The target is a Mycobacterium aminotransferase class-III family protein.

Target sequence: MIEADGLIARAAEYGRYLRARLDELAAEFPGLVLDVRGRGLMCAFSLPTTTDRDELIRRLWQRRVIVLPSGSDSVRFRPALTVSRAEIDEAAEAVRHAVEDLA

Starting minibinder: QRRIFLFQFADKEEAKEYLEELLENEETASNVEFMAMYFAIIKYLFPGMYEEISDLIDEFIEKAGLTKEELEEIVEEVIEELQ

This is the structural model for those sequences.
């Protein structure tokens, strides 16, 4: 019970952290990182085209980060409740590098 | 060493529903290499479920104009990369 409550609170905190990192990317790349959205640890954003989205995922794969596609032009983040802050930082940096390569 | 999976499925049924969603999106499903990658990830993470989704795999193969052997070749290549 207490451990479960701690994980839920931590997930909410880390979800806000993940969202903030994606918002920073949208500010840095406003033509590529579109429509950042999220609830808890579940976050998403869109790219301008399906081709851009697929290429982003492939580049993330090359950097050992695996995400889910969503719809025709979005990527979705649904990490486990136990995700670490270090893993979020690594993922955000991988996304940043992948988006830079698209630009 | 390691891959960071920014997703988790609660169970096999959720993973199957996700694949069905991908296949219904024509733009996404038309990217053959991309779809084969997610079939491979499912086979790698949930090997028992891979056998249970044969109908979805057959649907993909038919739409993509692949043979089952061609898909299996791509899937095995991706699995080797995951290891």
């Amino acid at each position: 019970m207490i451990e479960a409550d701690g994980l839920i609170a931590r997930a909410a905190e880390y979800g806000r952290y993940l969202r903030a990192r994606l918002d920073e990317l949208a500010a840095e790349f406003p033509g590529l990182v579109l429509d950042v959205r999220g609830r808890g640890l579940m976050c998403a954003f869109s790219l301008p085209t399906t081709t851009d989205r697929d290429e982003l995922i492939r580049r993330l794969w090359q950097r050992r980060v695996i995400v889910l596609p969503s719809g025709s032009d979005s990527v979705r983040f649904r990490p486990a409740l136990t995700v670490s802050r270090a893993e979020i930082d690594e993922a955000a940096e991988a996304v940043r590098h992948a988006v830079e390569d698209l630009a | 060493q390691r891959r960071i999976f920014l997703f988790q499925f609660a169970d096999k049924e959720e993973a199957k529903e996700y694949l069905e969603e991908l296949l219904e999106n024509e733009e996404t499903a038309s990217n053959v290499e991309f779809m084969a990658m997610y079939f491979a990830i499912i086979k790698y993470l949930f090997p028992g479920m891979y056998e249970e989704i044969s109908d979805l795999i057959d649907e993909f193969i038919e739409k993509a104009g692949l043979t089952k052997e061609e898909l299996e070749e791509i899937v095995e290549e991706v699995i080797e990369e995951l290891q």

All structures and binding outcomes here come from computation, and none has been measured.

## Trial 1

F7Y adds a hydroxyl to binder Phe7, a loop residue resting against target Ile66, Val67 and Leu68. Is this a predicted downgrade from the starting design?

Yes, a large one. No reliable complex emerges, so new contacts are unknown. A polar tip may suit this hydrophobic patch poorly.

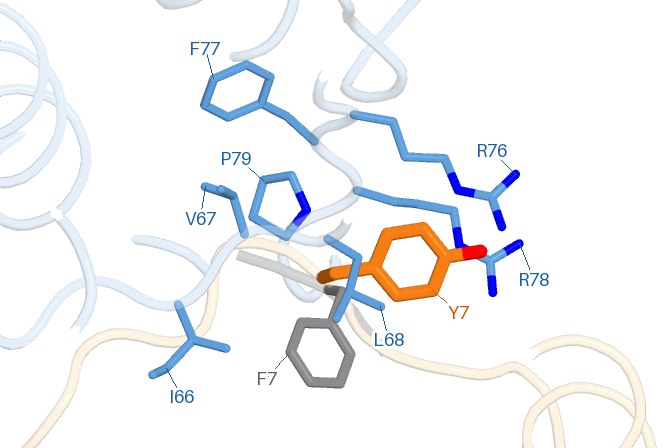
F7Y near target Ile66, Val67 and Leu68, with the old side chain gray, the new one orange and target residues blue. Each close-up shows one of several predicted models, with close polar atoms joined by dashes; the text follows the consensus of the predictions, so the two can differ.

## Trial 2

Q1N, E27S and V78K change the binder's Gln1, which has no lasting contact, Glu27, which hydrogen-bonds to target Thr50, and Val78, which lies against target Trp61. Is predicted binding worse?

No, it is better, and this becomes the working design. Asn1 gains a backbone hydrogen bond to target Arg64, while Ser27 and Lys78 still touch their partners. The new bond may help, but no mutation is tested alone.

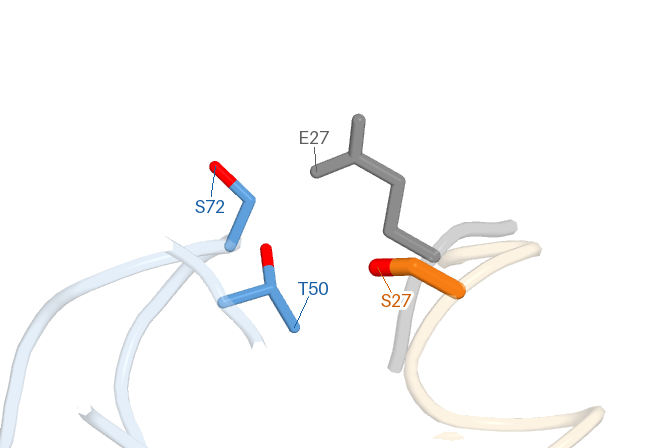
E27S beside target Thr50 and Ser72.

## Trial 3

R3D, L22M and Y38V replace binder Arg3, which touches target Trp61 and Arg64, and binder Leu22 and Tyr38, which meet target Pro69. Tyr38 also hydrogen-bonds to the target's Val67 backbone. Would you agree that predicted binding improves?

You should disagree: it is far worse, with no dependable pose. Valine cannot supply tyrosine's reach or hydroxyl, which is one possible cause.

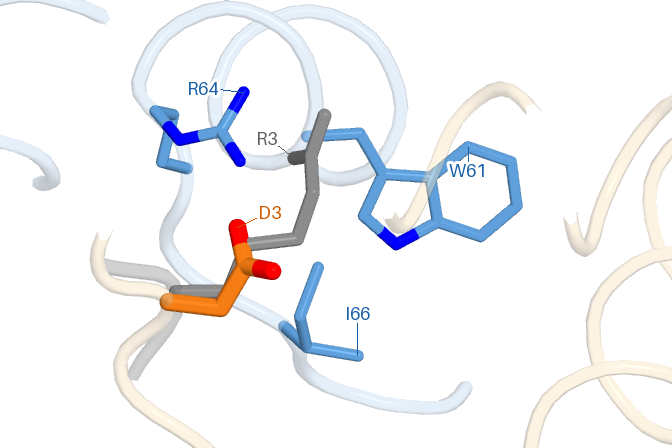
R3D near target Trp61, Arg64 and Ile66.

## Trial 4

F7L, E14Y and L82E alter the binder's Phe7, on the Ile66–Leu68 target patch, Glu14, salt-bridged to target Arg78, and Leu82, against target Trp61. Do they cost any predicted binding?

Yes, a great deal, and the complex cannot be placed with confidence. Shrinking a ring, removing a charge pair and putting an acid beside tryptophan could each contribute.

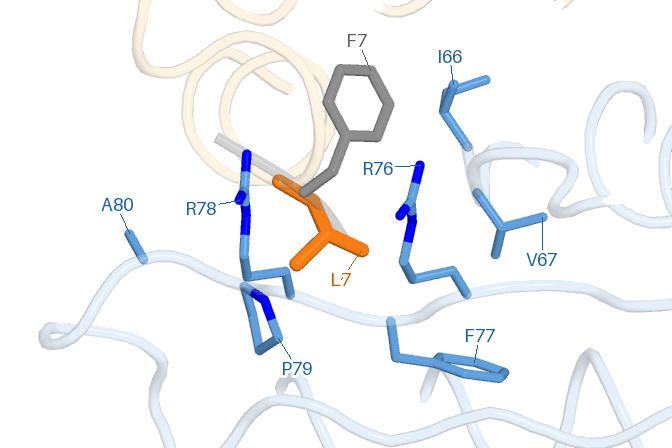
F7L laid onto the earlier design's pose, near target Ile66, Val67 and Arg78.

## Trial 5

N1H, F7L and K78Q change binder residues that touch target Arg64, Ile66–Leu68 and Trp61, respectively. Is the target expected to be bound less tightly?

Yes, much less. His1 lacks the hydrogen bond to target Arg64, Leu7 loses target Val67, and Gln78 only grazes target Trp61. Leu7 gains a backbone bond to target Arg78, but the losses apparently outweigh it.

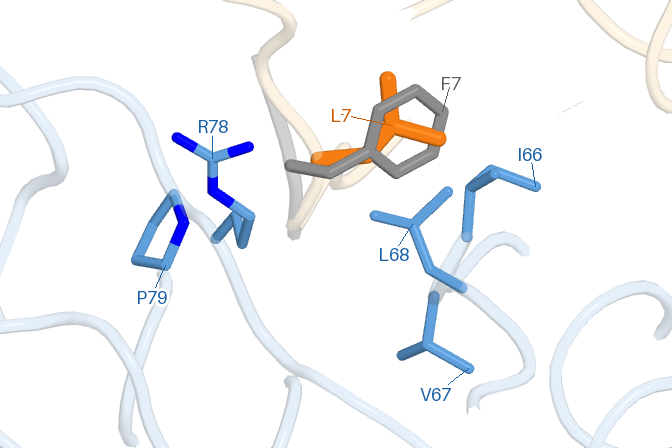
F7L among target Ile66, Val67, Leu68 and Arg78.

## Trial 6

F5I swaps the ring of binder Phe5, a loop residue against target Ile66, for a branched chain. Does the modelled hold weaken?

No, it is about the same, and the working design stays. Ile5 meets target Val65, Glu87 and Glu90, and takes over binder Ile4's backbone bond to target Arg64. The loop seems to slide, trading contacts evenly.

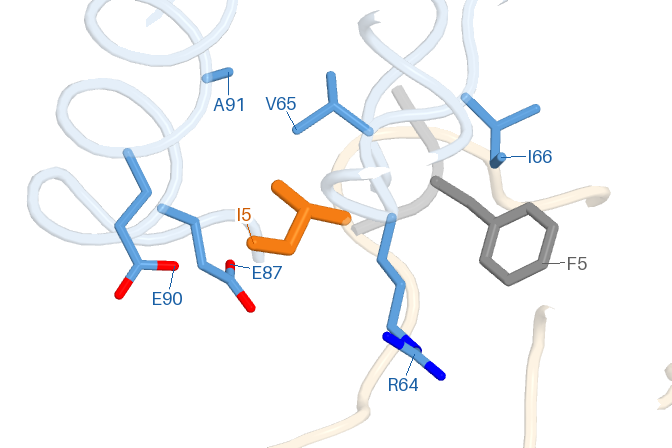
F5I near target Arg64, Val65, Ile66, Glu87 and Glu90.

## Trial 7

R2E and N25Y change two peripheral binder residues: Arg2 skims target Arg64 and Glu87, and Asn25 skims target Gly71 and Ser72. Should this count as a predicted downgrade?

Yes. Tyr25 settles against target Gly71 and binder Glu21 gains a salt bridge to target Arg76, although binder Asn1 stops packing against target Arg64. These contacts do not clearly explain the decline.

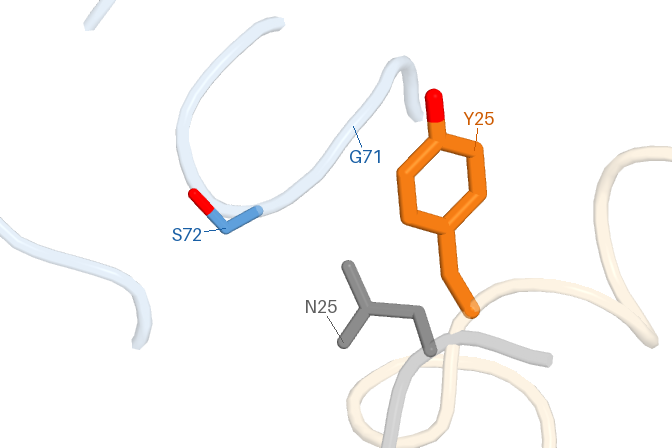
N25Y beside target Gly71 and Ser72.

## Trial 8

F7Y, Q8E and E81D alter binder Phe7, on the target's hydrophobic patch, Gln8, backbone-paired with target Arg78, and Glu81, hydrogen-bonded to target Trp61. Is the variant predicted to bind worse?

Yes. Glu8 and Asp81 preserve their contacts, but Tyr7 leaves target Ile66 and Val67 for Arg76, Phe77 and Arg78. That displacement is a likely cause, since F7Y also fares badly alone.

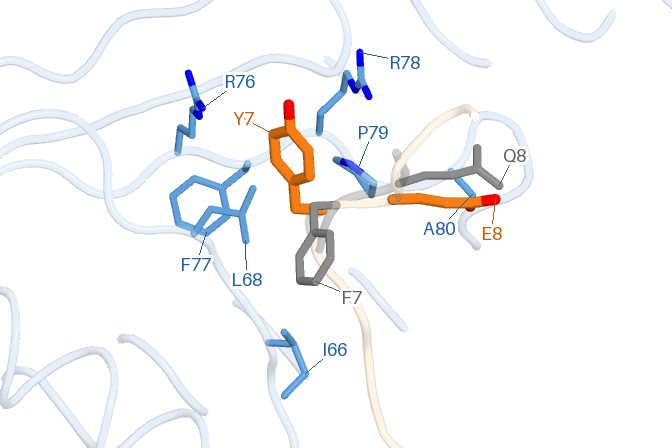
F7Y and Q8E near target Leu68, Arg76, Phe77, Arg78 and Ala80.

## Trial 9

R3P and Y50K replace binder Arg3, which touches target Arg64 and hydrogen-bonds to the Trp61 backbone, and binder Tyr50, which has no stable contact. Would you agree that this is a better predicted binder?

You should, and both mutations enter the working design. Pro3 keeps only the contact with target Arg64, and Lys50 stays off the interface. Proline may stiffen the loop and relieve repulsion between arginines, though its share is unresolved.

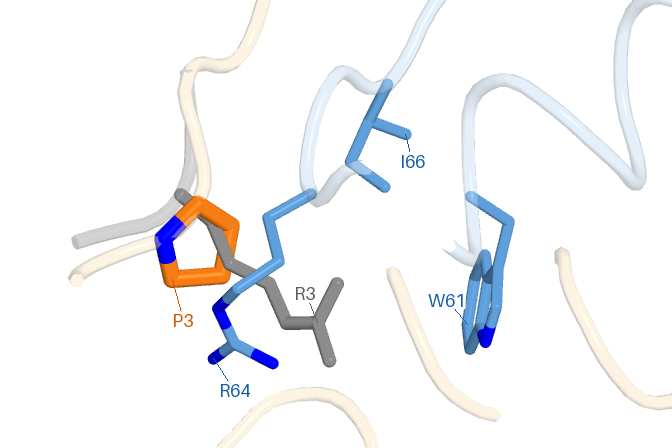
R3P near target Trp61, Arg64 and Ile66.

## Trial 10

L6V shortens binder Leu6, nestled among target Val65, Val67, Phe77 and Ala91. Y38F removes the binder hydroxyl bonded to the target's Val67 backbone, and K78E reverses a binder charge beside target Trp61. Is there a predicted cost?

Yes, a heavy one, leaving no trustworthy pose. An underfilled pocket and a missing hydrogen bond are plausible causes, but they cannot be separated from the charge reversal.

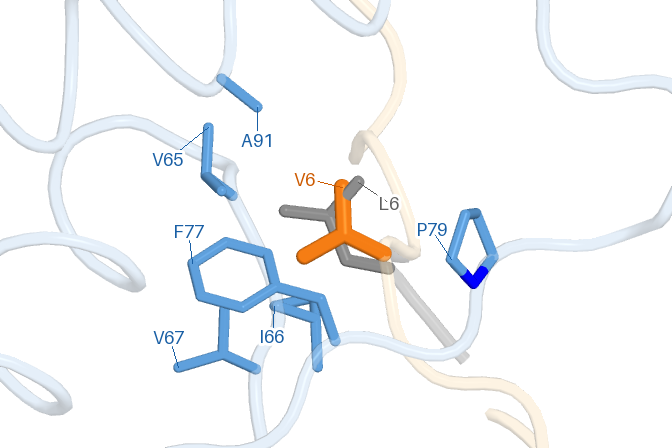
L6V among target Val65, Val67, Phe77 and Ala91.

## Trial 11

I4S, F5A and F7Y all change the binder's opening loop. Ile4 pairs with the backbone of target Arg64 and Ile66, while both phenylalanines lean on target Ile66. Will modelled binding be less tight?

Yes, by far. Ser4 and Ala5 both lose target Ile66, and Tyr7 loses target Val67. Smaller side chains probably loosen the loop, compounding a mutation already unfavorable alone.

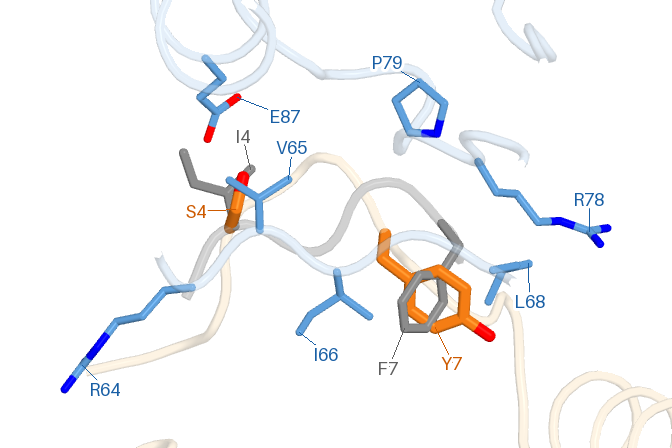
F7Y and I4S near target Arg64, Val65, Ile66 and Leu68.

## Trial 12

F5L and N25V replace binder Phe5, against target Ile66, and binder Asn25, now hydrogen-bonded to the target's Gly71 backbone. Do they reduce the predicted hold?

Yes. Leu5 still meets target Ile66, but Val25 loses contact, and nearby binder Ser27 and Thr28 each give up a packing partner. Since position 5 tolerates isoleucine, the lost hydrogen bond is the likelier cause.

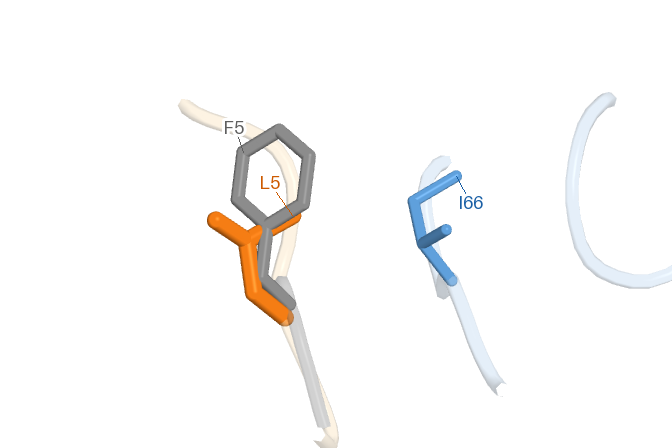
F5L beside target Ile66.

## Trial 13

R2Y and P3V change binder residues near target Arg64. Y38I replaces the binder helix ring that covers target Leu68 and Pro69 and bonds to the Val67 backbone. Is this a predicted downgrade?

Yes, a steep one. Tyr2 gains a hydrogen bond to target Glu90 and Val3 reaches target Ile66, but Ile38 merely brushes target Leu68. Losing Tyr38 probably matters, as in trials 3 and 10, though it never changes alone.

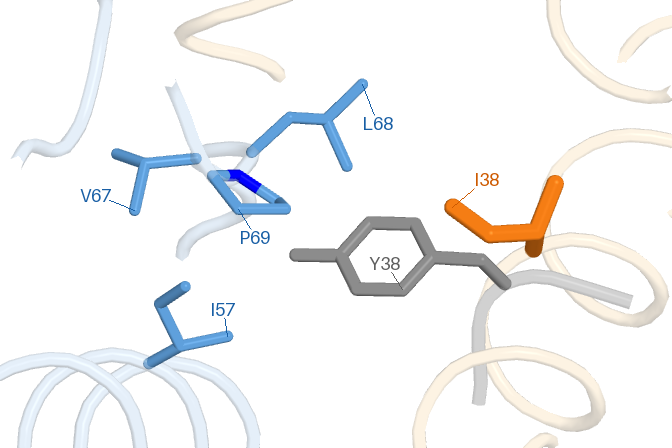
Y38I near target Ile57, Val67, Leu68 and Pro69.

## Trial 14

F34M replaces binder Phe34, a helix residue against target Asp54, Ile57 and Pro69. Does the variant bind worse in the prediction?

No, it binds better and becomes the working design. Met34 keeps all these partners, and binder Ser27 gains a hydrogen bond to target Arg53. A slimmer hydrophobic chain may fit more comfortably than the ring.

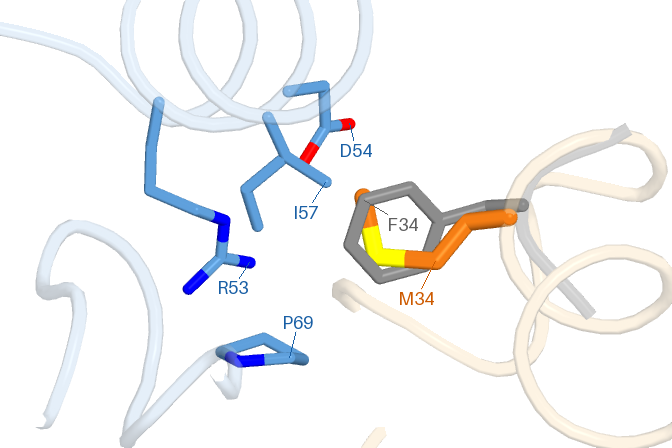
F34M among target Arg53, Asp54, Ile57 and Pro69.

## Trial 15

Q8I, M34I and K43L change binder Gln8, beside target Arg78 and Ala80, binder Met34, on target Asp54, Ile57 and Pro69, and binder Lys43, away from the interface. Would you agree that predicted binding improves?

You should, and all three join the working design. Ile8 keeps the backbone pairing, Ile34 keeps target Asp54 and Ile57, and Leu43 makes no steady contact. Isoleucine's preference for extended backbone may help at position 8, but the credit cannot be divided.

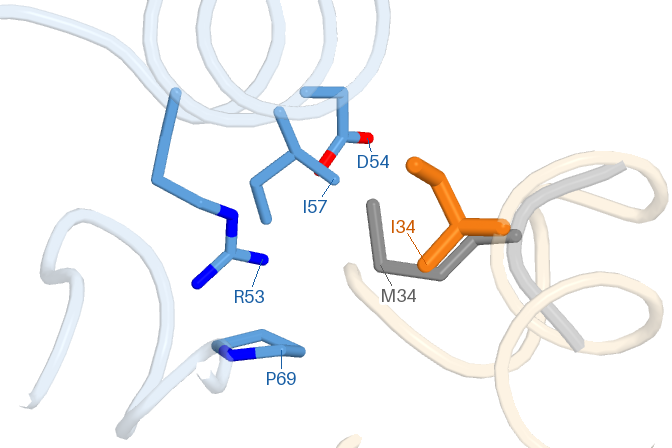
M34I among target Arg53, Asp54, Ile57 and Pro69.

## Trial 16

Y18A trims binder Tyr18, a helix residue that rests on target Leu68 and hydrogen-bonds to the Pro69 backbone. Does this cost predicted binding?

Yes. Ala18 has no lasting contact with the target. Made alone, the mutation suggests that the ring, its hydroxyl or both help secure this helix.

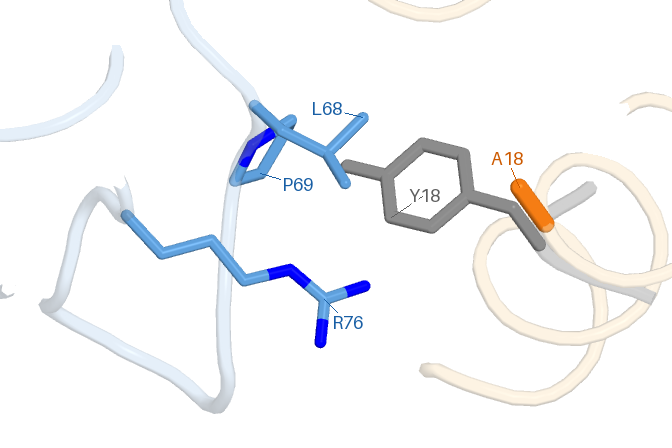
Y18A near target Leu68, Pro69 and Arg76.

## Trial 17

N1E and I34E put acids in place of binder Asn1, backbone-bonded to target Arg64, and binder Ile34, against target Asp54 and Ile57. Is the target predicted to be held less tightly?

Yes, far less. Glu1 retains its bond, but Glu34 loses the packing and brings negative charge close to target Asp54. Repulsion and lost hydrophobic contact are the likely causes.

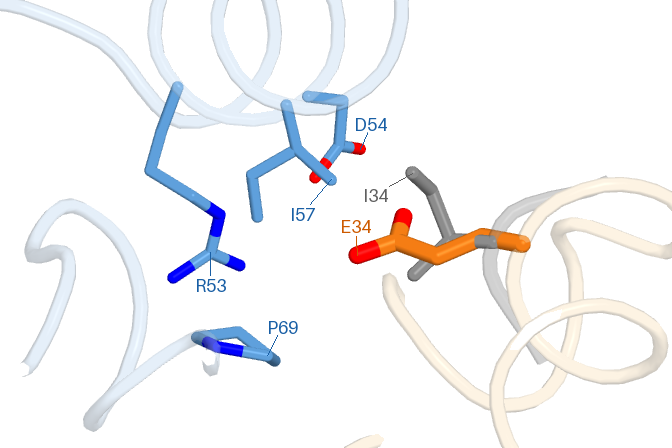
I34E near target Arg53, Asp54 and Ile57.

## Trial 18

I8V shortens binder Ile8, which pairs with the backbone of target Arg78 and touches Ala80. Does the computed hold weaken?

No, it is essentially unchanged, so the working design stands. Val8 loses target Ala80 but keeps the backbone bond, which seems to matter more.

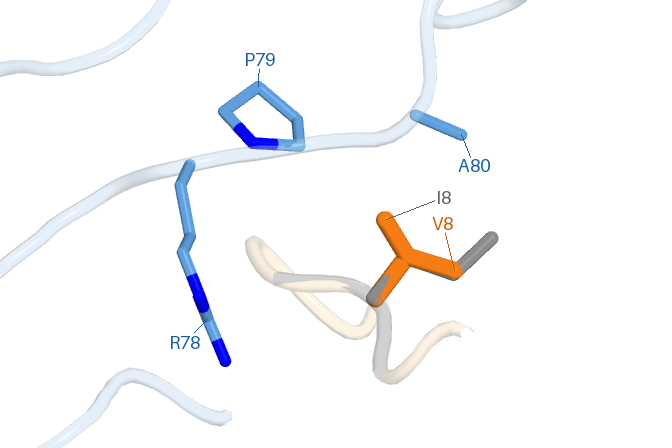
I8V beside target Arg78, Pro79 and Ala80.

## What the predictions favor

The best design comes from trial 15 and is predicted to bind far better than the start, with a confidently modelled interface. It carries Q1N, R3P, Q8I, E27S, F34I, K43L, Y50K and V78K.

Final sequence: NRPIFLFIFADKEEAKEYLEELLENESTASNVEIMAMYFAIILYLFPGMKEEISDLIDEFIEKAGLTKEELEEIVEEKIEELQ

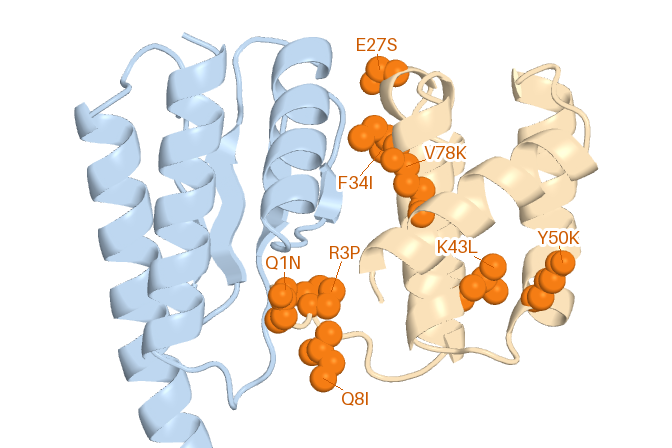
The final complex, with the target pale blue, the binder pale orange and side chains that differ from the start as orange spheres.

The predictions favor an extended binder loop whose residues 4, 6 and 8 pair with the backbone of target Arg64, Ile66 and Arg78. Leu6 fills a hydrophobic pocket, and Phe7 covers target Ile66–Leu68. Positions 5 and 8 tolerate some variation among hydrophobic side chains.

On the binder's helices, they favor Tyr18 and Tyr38, which combine ring packing with hydrogen bonds to the target backbone, and methionine or isoleucine at 34. Binder Glu14 pairs with target Arg78, while Met37, Ile41, Lys78, Glu81 and Leu82 surround target Trp61, though none of these is tested alone.

The clearest changes to avoid are tyrosine at binder position 7 and alanine at 18. Evidence from combined mutations also argues against leucine at 7, smaller residues at 4 and 6, replacing Tyr38, and an acid at 34 facing target Asp54.